# Designing a minibinder for a Mycobacteriales transcriptional repressor

The target is a transcriptional repressor from Mycobacteriales, or possibly one domain of it.

Target sequence: MARADHDLHPEPAGQRYARQLLRGHGLRCTVPRLVVLSALESARDRGHLTVAQIRDEVSAAGHEVDLTTVYRTVSTLVDATVLHALVVDERVASYGLTDTPHHHAVCTGCGAIDEVPAADLSAALAAARSGSRFALPDTAGLTLHGLCPTCQRA

Starting binder: NKEKSVEQAKKIIEYFEEEVKEFAEEYEGADELNARILLKKLKRKKFPFEGVFQILAKEGDKEEIKKLYDEFEEKFKKFIEKFKKKLQ

Predicted starting complex, target first:
């Protein structure tokens, strides 16, 4: 490994993941796509993010994007099935990576979101897949509506 | 900050109007089944657009952003009615 006059690793590890994901979907690796996907990968365990939350995560990572750029970017990535959108009662979309099963319970009282483990719903999804004429992918998500513990005690 | 949110709202409207125009052009050549598919796709794209306007209204000039949204909504409504007429 000889001397280099510039950074030997010019992109963060999260952008390497984003680049691989974009290439796997046949998409060009533009800066907005890289930083948005890196933000969503970093926030994977927190679930889906809104456009504003994505902008804030990108900013915290040291990049600057406005809401317009984030909106255009996630729209393109949803069309390409790289991302999937989750929409709740307020017509506010949040976005998550499509490559993992994600199931959610949404509180009809306050909008609180809980993740439902994929293993707990695998039989239900298999039954839905058997009962539908549609080709339902393994990454299909279920959104269930109910009351969170706080709203149950109201 | 408020002036930036209004500018972003205008840019998002322009972007979505381009999307609507592209859908309209594809619709011109579509049979009835494909036209119904296109309508569903367009409705799905409008959902995130509405959400972004709610964010911009919270962060910026709510009255000006609401005015921009209402003006766009009237145009979109008229376009959708025209779109639906071709499905019969």
């Amino acid at each position: 490994m000889a001397r280099a006059d510039h950074d030997l690793h010019p992109e963060p590890a999260g952008q390497r993941y984003a680049r691989q994901l974009l290439r796997g979907h046949g998409l060009r690796c533009t800066v907005p796509r890289l930083v948005v996907l890196s933000a969503l990968e970093s926030a994977r365990d927190r679930g889906h993010l809104t456009v504003a939350q994505i902008r804030d995560e990108v900013s915290a990572a040291g990049h600057e994007v406005d809401l317009t750029t984030v909106y255009r970017t996630v729209s393109t990535l949803v069309d390409a099935t790289v991302l999937h959108a989750l929409v709740v009662d307020e017509r506010v979309a949040s976005y998550g990576l499509t490559d993992t099963p994600h199931h959610h319970a949404v509180c009809t009282g306050c909008g609180a979101i809980d993740e439902v483990p994929a293993a707990d719903l695998s039989a239900a999804l298999a039954a839905a897949r058997s009962g539908s004429r549609f080709a339902l992918p393994d990454t299909a998500g279920l959104t269930l509506h109910g009351l969170c513990p706080t709203c149950q005690r109201a | 900050n408020k002036e930036k949110s209004v500018e972003q709202a205008k840019k998002i409207i322009e972007y979505f109007e381009e999307e609507v125009k592209e859908f309209a052009e594809e619709y011109e050549g579509a049979d009835e089944l494909n036209a119904r598919i296109l309508l569903k796709k367009l409705k799905r794209k409008k959902f995130p657009f509405e959400g972004v306007f709610q964010i911009l209204a919270k962060e910026g000039d709510k009255e000006e952003i609401k005015k921009l949204y209402d003006e766009f909504e009237e145009k979109f409504k008229k376009f959708i009615e025209k779109f639906k007429k071709k499905l019969q």

Every structure and outcome here is computed, and none has been confirmed by experiment.

## 1. Phe47→Ile

Would one anticipate the binder's Phe47→Ile variant to bind less well than the starting design?

Prediction: No, one would anticipate better binding. Position 47, in the binder's second helix, rests against target Val87 and Arg91 with either side chain, and binder Gln8 gains packing against target Thr68. A compact, branched hydrophobic group may fit this patch more comfortably than a ring. This candidate becomes the working design.

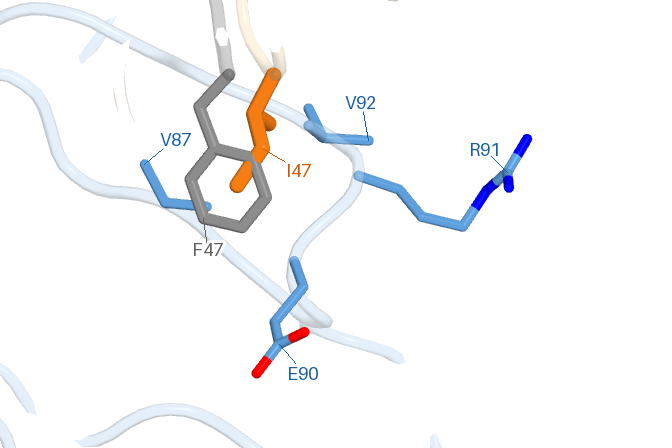
Phe47→Ile near target Val87, Glu90, Arg91 and Val92, with the old side chain gray, the new one orange and target residues blue. Only one of the repeated predictions is pictured each time, with dashes for its possible hydrogen bonds; the discussion ignores those that don't recur across predictions.

## 2. Ile12→Ser and Val52→Trp

Is the joint effect of Ile12→Ser and Val52→Trp on affinity positive, negative, or null?

Prediction: Strongly negative. Ile12, in the first helix, touches target Thr68 and Tyr71, while Val52, in the second, touches target Val51 and Tyr71. With one made small and polar and the other bulky, the binder has no reliable placement. This candidate cannot show which mutation is responsible, and neither is kept.

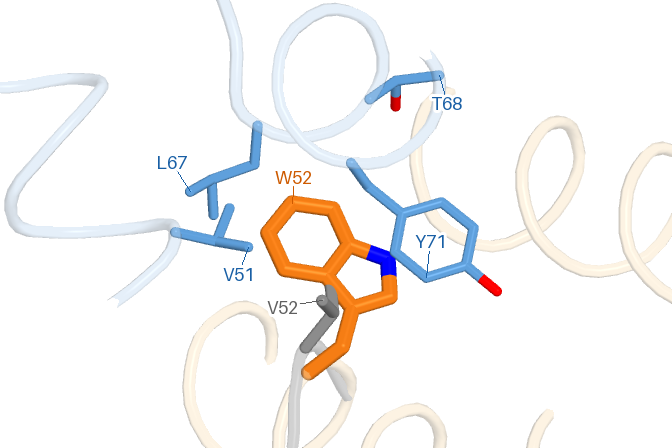
Val52→Trp, overlaid on the earlier design's pose, with target Val51, Leu67, Thr68 and Tyr71.

## 3. Ile12→Lys

What does Ile12→Lys do to the strength of the complex?

Prediction: Weakens it greatly. Where isoleucine lies against target Thr68 and Tyr71, lysine leaves no convincing bound arrangement. A long, charged side chain is probably hard to accommodate where the two proteins meet so closely. Ile12 stays.

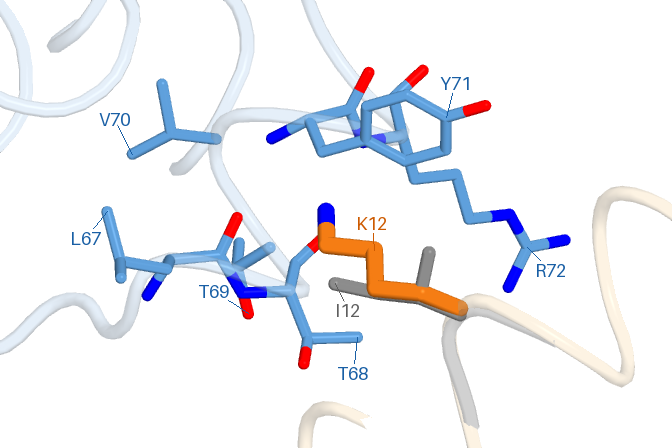
Ile12→Lys, overlaid on the earlier design's pose, with target residues Leu67 through Arg72.

## 4. Glu71→Asp

Should the binder's Glu71→Asp variant bind less well than the working design?

Prediction: No, comparable binding is anticipated. This position is in the binder's third helix, and neither acid makes a lasting contact with the target. Shortening the side chain while keeping its charge plausibly goes unnoticed at the interface. The mutation is not adopted.

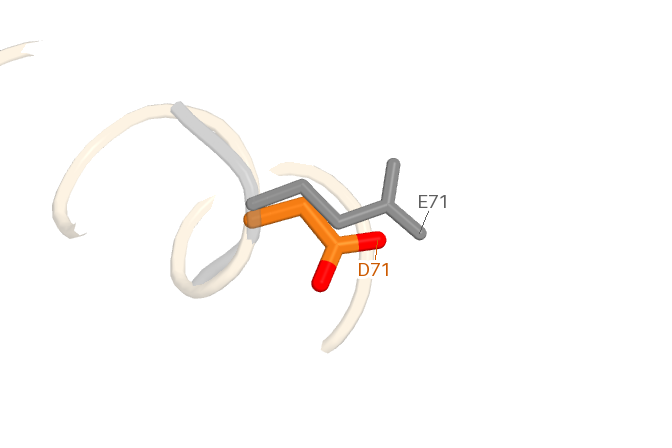
Glu71→Asp in the binder, with no target residue near enough to draw.

## 5. Ile12→Tyr

Is the effect of Ile12→Tyr on affinity positive, negative, or null?

Prediction: Negative, by a wide margin. An aromatic ring might in principle stack with target Tyr71, but the isoleucine's contacts with Thr68 and Tyr71 give way to an uncertain placement of the whole binder. Since tyrosine is uncharged, size looks like a problem here in its own right. The working design is unchanged.

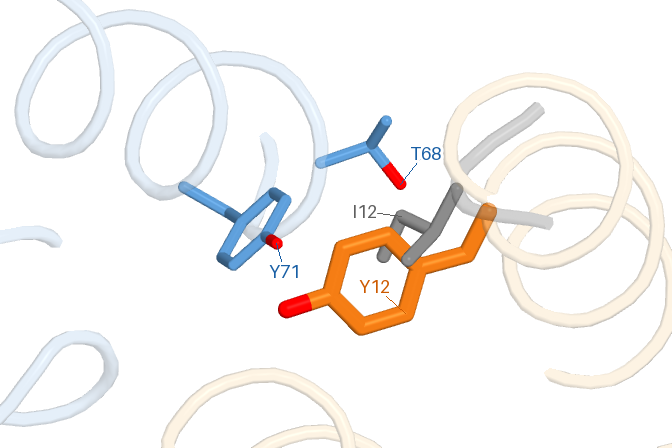
Ile12→Tyr beside target Thr68 and Tyr71.

## 6. Glu19→Arg

What does Glu19→Arg do to the strength of the complex?

Prediction: Nothing notable. Glu19, in the first helix, sits near the similarly charged target Asp79. Arginine removes that pairing but finds no consistent partner. Elsewhere, binder Pro48 gains contact with target Ala93 and binder Val52 loses target Val51. The repulsion seems to cost little, and Glu19 remains.

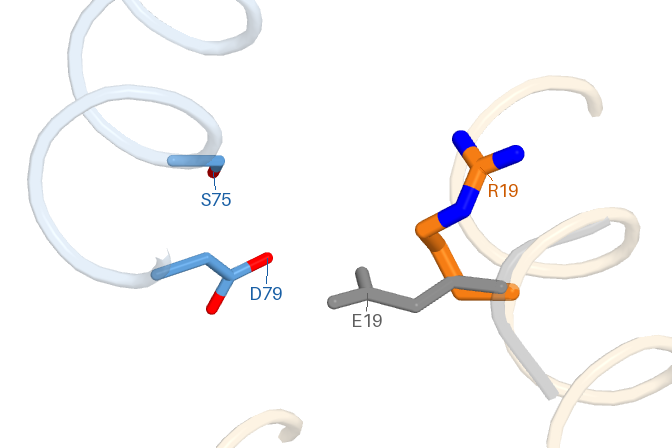
Glu19→Arg near target Ser75 and Asp79.

## 7. Lys11→Glu and Tyr15→Phe

Would one anticipate a candidate with Lys11→Glu and Tyr15→Phe to bind less well than the working design?

Prediction: No, better binding is anticipated. Both mutations lie in the first helix. Lys11 simply rests on target Thr68, whereas Glu11 hydrogen-bonds to it and forms a salt bridge with Arg72, despite the nearby negative charge of Asp66. Tyr15 contacts target Thr68 and Arg72, while Phe15, lacking the hydroxyl, settles against Tyr71, Arg72 and Ser75.

Binder Pro48 also picks up target Ala93, and binder Gln8 loses a hydrogen bond to the backbone of target Leu67. The charge pairing, the ring's new fit or both could explain the gain. Both mutations enter the working design.

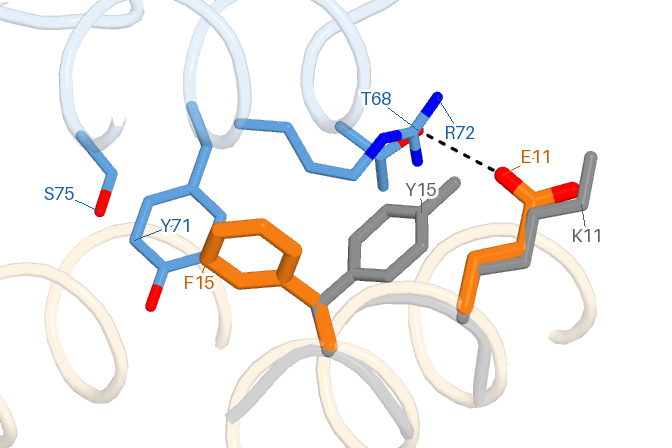
Tyr15→Phe and Lys11→Glu with target Thr68, Tyr71, Arg72 and Ser75.

## 8. Glu59→Ile

Does Glu59→Ile have a positive, negative, or null effect on affinity?

Prediction: Null. Glu59, in the second helix, forms a salt bridge with target Arg55. Isoleucine makes no lasting contact, and binder Leu56 also loses touch with target Leu67. Exposed salt bridges often contribute little because water competes for both charges, which may be the case here. The working design keeps Glu59.

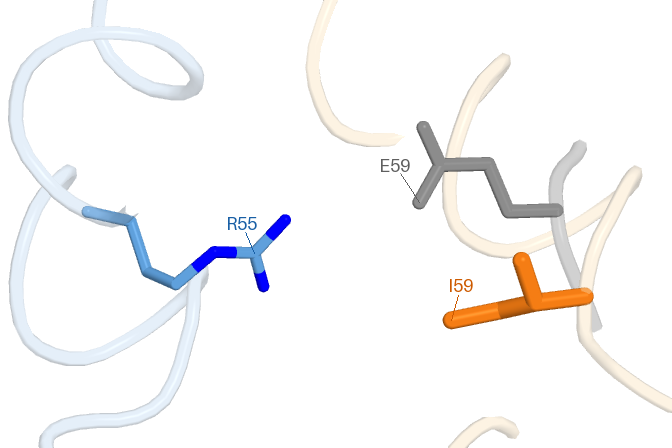
Glu59→Ile opposite target Arg55.

## 9. Ile12→Arg

What does Ile12→Arg do to the strength of the complex?

Prediction: Weakens it severely. Replacing the isoleucine next to target Thr68 and Tyr71 again leaves the binder without a dependable position. Arginine, lysine and tyrosine all reach farther than isoleucine, suggesting a shortage of room. The positive charge near target Arg72 may add to the difficulty. The candidate is dropped.

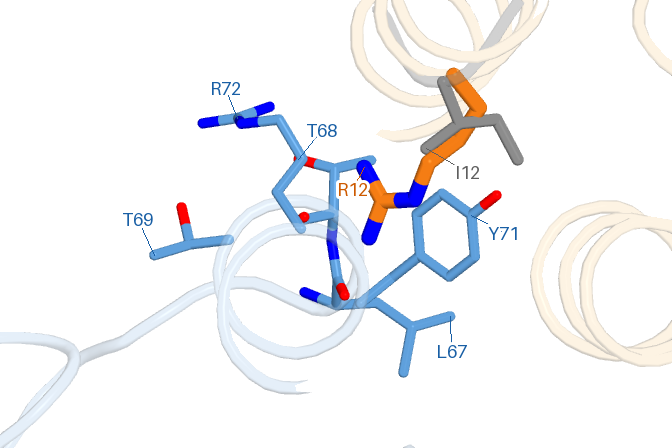
Ile12→Arg, overlaid on the earlier design's pose, with target Leu67, Thr68, Thr69, Tyr71 and Arg72.

## 10. Phe15→Asp and Glu19→Asp

Should combining Phe15→Asp and Glu19→Asp give weaker binding than the working design?

Prediction: Yes, much weaker binding is anticipated. Asp15 forms a salt bridge with target Arg72 but gives up the ring's contacts with Tyr71 and Ser75. Asp19 loses the hydrogen bond that Glu19 makes to target Ser75 in the working design, and binder Gln8 comes away from target Asp66. Position 19 has already tolerated arginine, so the missing ring is the likelier cause, though the pair cannot prove it. Both mutations are discarded.

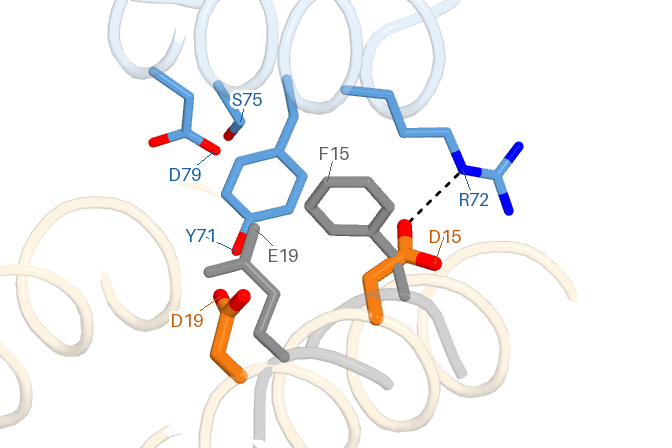
Phe15→Asp and Glu19→Asp with target Tyr71, Arg72, Ser75 and Asp79.

## 11. Val52→Trp

Is the effect of Val52→Trp alone on affinity positive, negative, or null?

Prediction: Strongly negative. Tryptophan keeps valine's contacts with target Val51, Leu67 and Tyr71 and adds Val70. However, binder Glu11 loses its salt bridge to target Arg72, and binder Phe49 loses target Tyr71. The large ring probably wedges the surfaces apart. Val52 stays, and because tryptophan is so damaging alone, candidate 2 says little about serine at position 12.

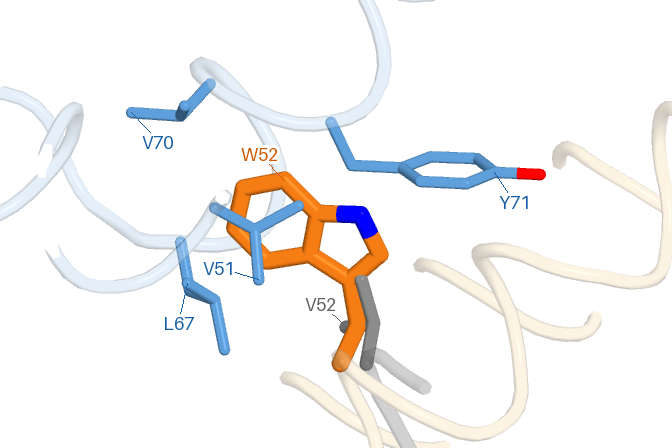
Val52→Trp among target Val51, Leu67, Val70 and Tyr71.

## 12. Ile47→Ala and Leu56→Phe

What do Ile47→Ala and Leu56→Phe together do to the strength of the complex?

Prediction: Weaken it greatly. In the second helix, Ala47 still touches target Val87 and Glu90 but no longer reaches Arg91, and Phe56 meets target Leu67 just as leucine does. In the first helix, Gln8 loses packing on target Thr68 and Glu11 loses its bridge to target Arg72. Too little bulk at 47, too much at 56, or both could be responsible. Neither is carried forward.

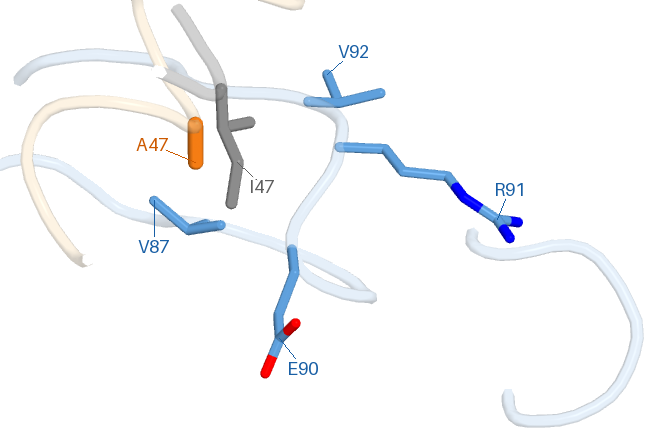
Ile47→Ala with target Val87, Glu90, Arg91 and Val92.

## 13. Phe15→Ser

Would one anticipate the Phe15→Ser variant to bind less well than the working design?

Prediction: Yes, far weaker binding is anticipated. Serine retains contact with target Arg72 but loses Tyr71 and Ser75. New hydrogen bonds from binder Gln8 to target Leu67 and Thr68 do not compensate. This single mutation supports the inference from candidate 10 that the broad, nonpolar ring matters. Phe15 is retained.

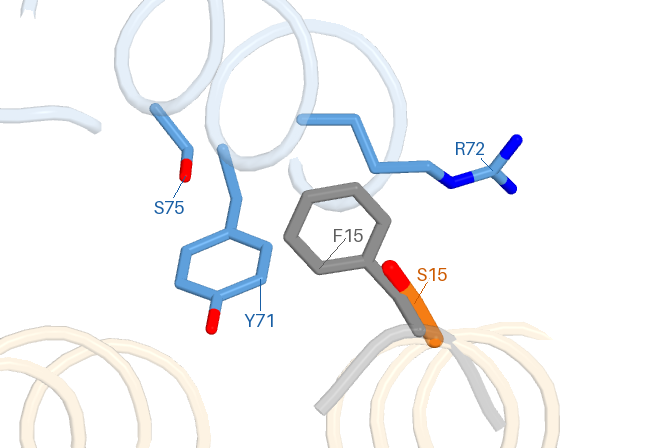
Phe15→Ser facing target Tyr71, Arg72 and Ser75.

## 14. Pro48→Phe

Is the effect of Pro48→Phe on affinity positive, negative, or null?

Prediction: Null. Proline, in the second helix, touches target Ala93, whereas phenylalanine spreads across Val51, Tyr71, Val74, Ser75 and Tyr95. Binder Gln8 and Arg44 gain hydrogen bonds to the target backbone, but the Glu11 bridge to target Arg72 and the Phe49 contact with target Tyr71 disappear. There seems to be room for a ring, with gains and losses roughly cancelling. Pro48 stays.

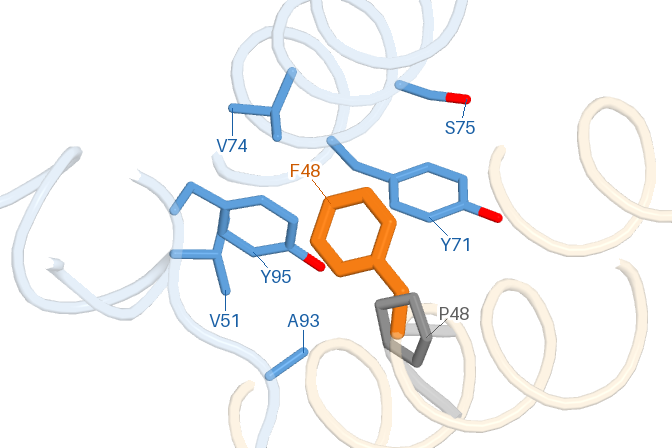
Pro48→Phe with target Val51, Tyr71, Val74, Ser75, Ala93 and Tyr95.

## 15. Ile12→Ala

What does Ile12→Ala do to the strength of the complex?

Prediction: Strengthens it. Alanine keeps the contact with target Tyr71 and gives up Thr68. One helical turn away, binder Gln8 now hydrogen-bonds to the backbone of target Leu67 and Thr68, and its own backbone bonds to Thr68. Binder Val52 loses target Val51.

A small side chain that favors helices probably lets the first helix sit closer to the target, which also fits the poor results with lysine, tyrosine and arginine. Ala12 joins the working design.

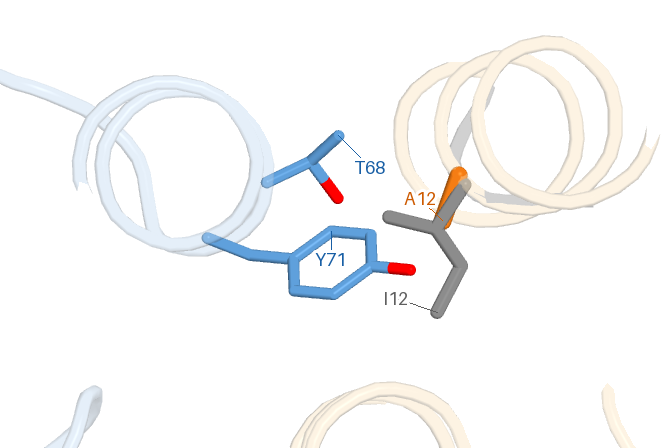
Ile12→Ala beside target Thr68 and Tyr71.

## 16. Gln8→Met and Pro48→Leu

Should a candidate with Gln8→Met and Pro48→Leu bind less well than the working design?

Prediction: No, similar binding is anticipated. Met8 preserves the packing on target Asp66 and Thr68 and the hydrogen bond from its own backbone, but cannot replace glutamine's side-chain bonds. Leu48 keeps target Tyr71 and trades Ala93 for Val51, Ser75 and Tyr95. Binder Lys41, Lys43 and Lys45 gain polar contacts with target Asp79, Glu90 and Ser75, respectively. The mutations may offset each other, or each may matter little. Neither is adopted.

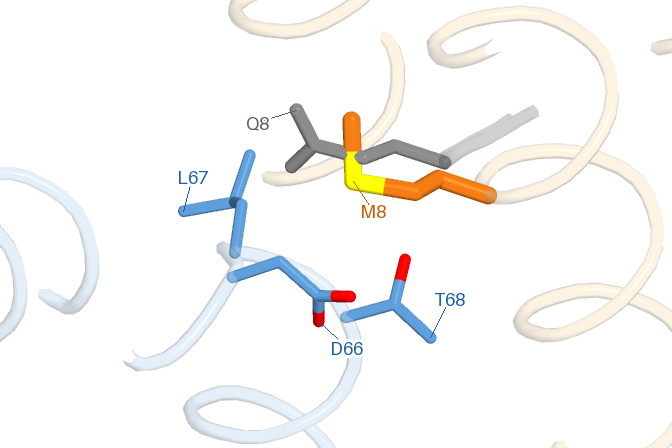
Gln8→Met with target Asp66, Leu67 and Thr68.

## 17. Glu11→Tyr and Ile47→Glu

Is the combined effect of Glu11→Tyr and Ile47→Glu on affinity positive, negative, or null?

Prediction: Heavily negative. Tyr11 gives up the salt bridge to target Arg72 and only grazes that residue and Thr68. Glu47 merely brushes target Val87, where isoleucine fits against Glu90, Arg91 and Val92. An acid probably suits this patch poorly, especially beside Glu90, but with both sites disturbed the loss cannot be assigned to one. The working design stands.

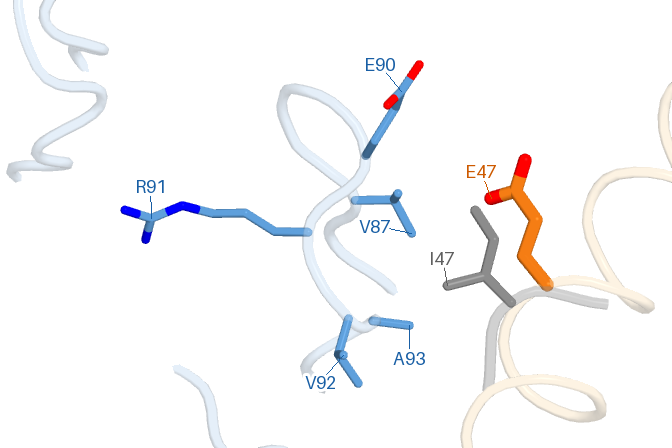
Ile47→Glu with target Val87, Glu90, Arg91, Val92 and Ala93.

## 18. Val52→Ile

What does Val52→Ile do to the strength of the complex?

Prediction: Very little. Isoleucine keeps valine's contacts with target Leu67 and Tyr71 and also reaches Val51. This hydrophobic site apparently accepts one extra carbon, though not the bulk of tryptophan. Val52 is kept.

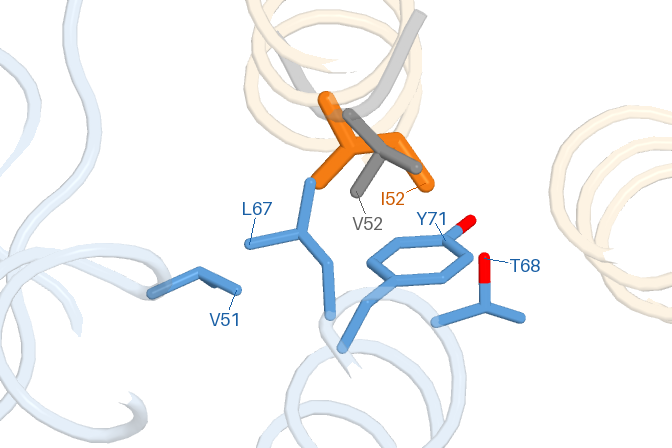
Val52→Ile among target Val51, Leu67, Thr68 and Tyr71.

## The final design

Candidate 15 is the best overall, carrying Lys11→Glu, Ile12→Ala, Tyr15→Phe and Phe47→Ile. It is predicted to bind far better than the starting design, and its interface is modelled with confidence.

Final sequence: NKEKSVEQAKEAIEFFEEEVKEFAEEYEGADELNARILLKKLKRKKIPFEGVFQILAKEGDKEEIKKLYDEFEEKFKKFIEKFKKKLQ

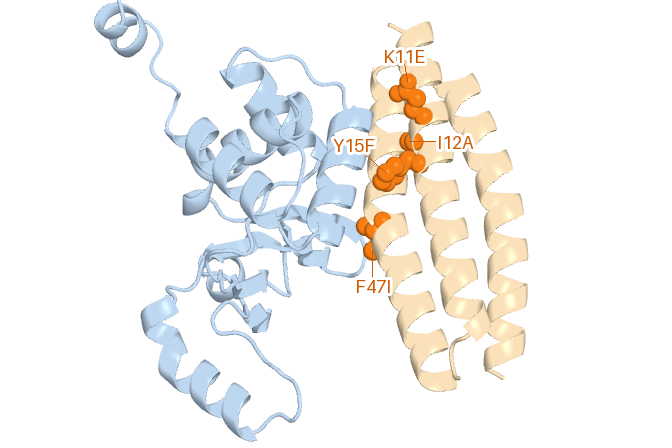
The final complex, with the target pale blue, the binder pale orange and side chains that differ from the start as orange spheres.

## What this target wants from a binder

The predictions favor close, mostly hydrophobic packing around target Leu67 and Tyr71. In the binder's first helix, that means a small residue, alanine, at 12 and an aromatic ring at 15, lying across target Tyr71, Arg72 and Ser75. Gln8 hydrogen-bonds to target Leu67 and Thr68, though it may be replaceable. Glu11 pairs with target Arg72, but its benefit appears only together with Phe15.

In the second helix, the predictions favor isoleucine at 47, against the target's stretch from Glu90 to Val92, and valine or isoleucine at 52. Phe49 contacts target Tyr71, while Ile55 and Leu56 cover target Leu67. Position 48 accepts larger hydrophobic residues without a net gain, and the charges at 19 and 59 appear to matter little.

The predictions argue against long or bulky side chains at 12, small polar ones at 15 and tryptophan at 52. Alanine or glutamate at 47, phenylalanine at 56 and tyrosine at 11 also deserve caution, although each is seen only in a paired mutation.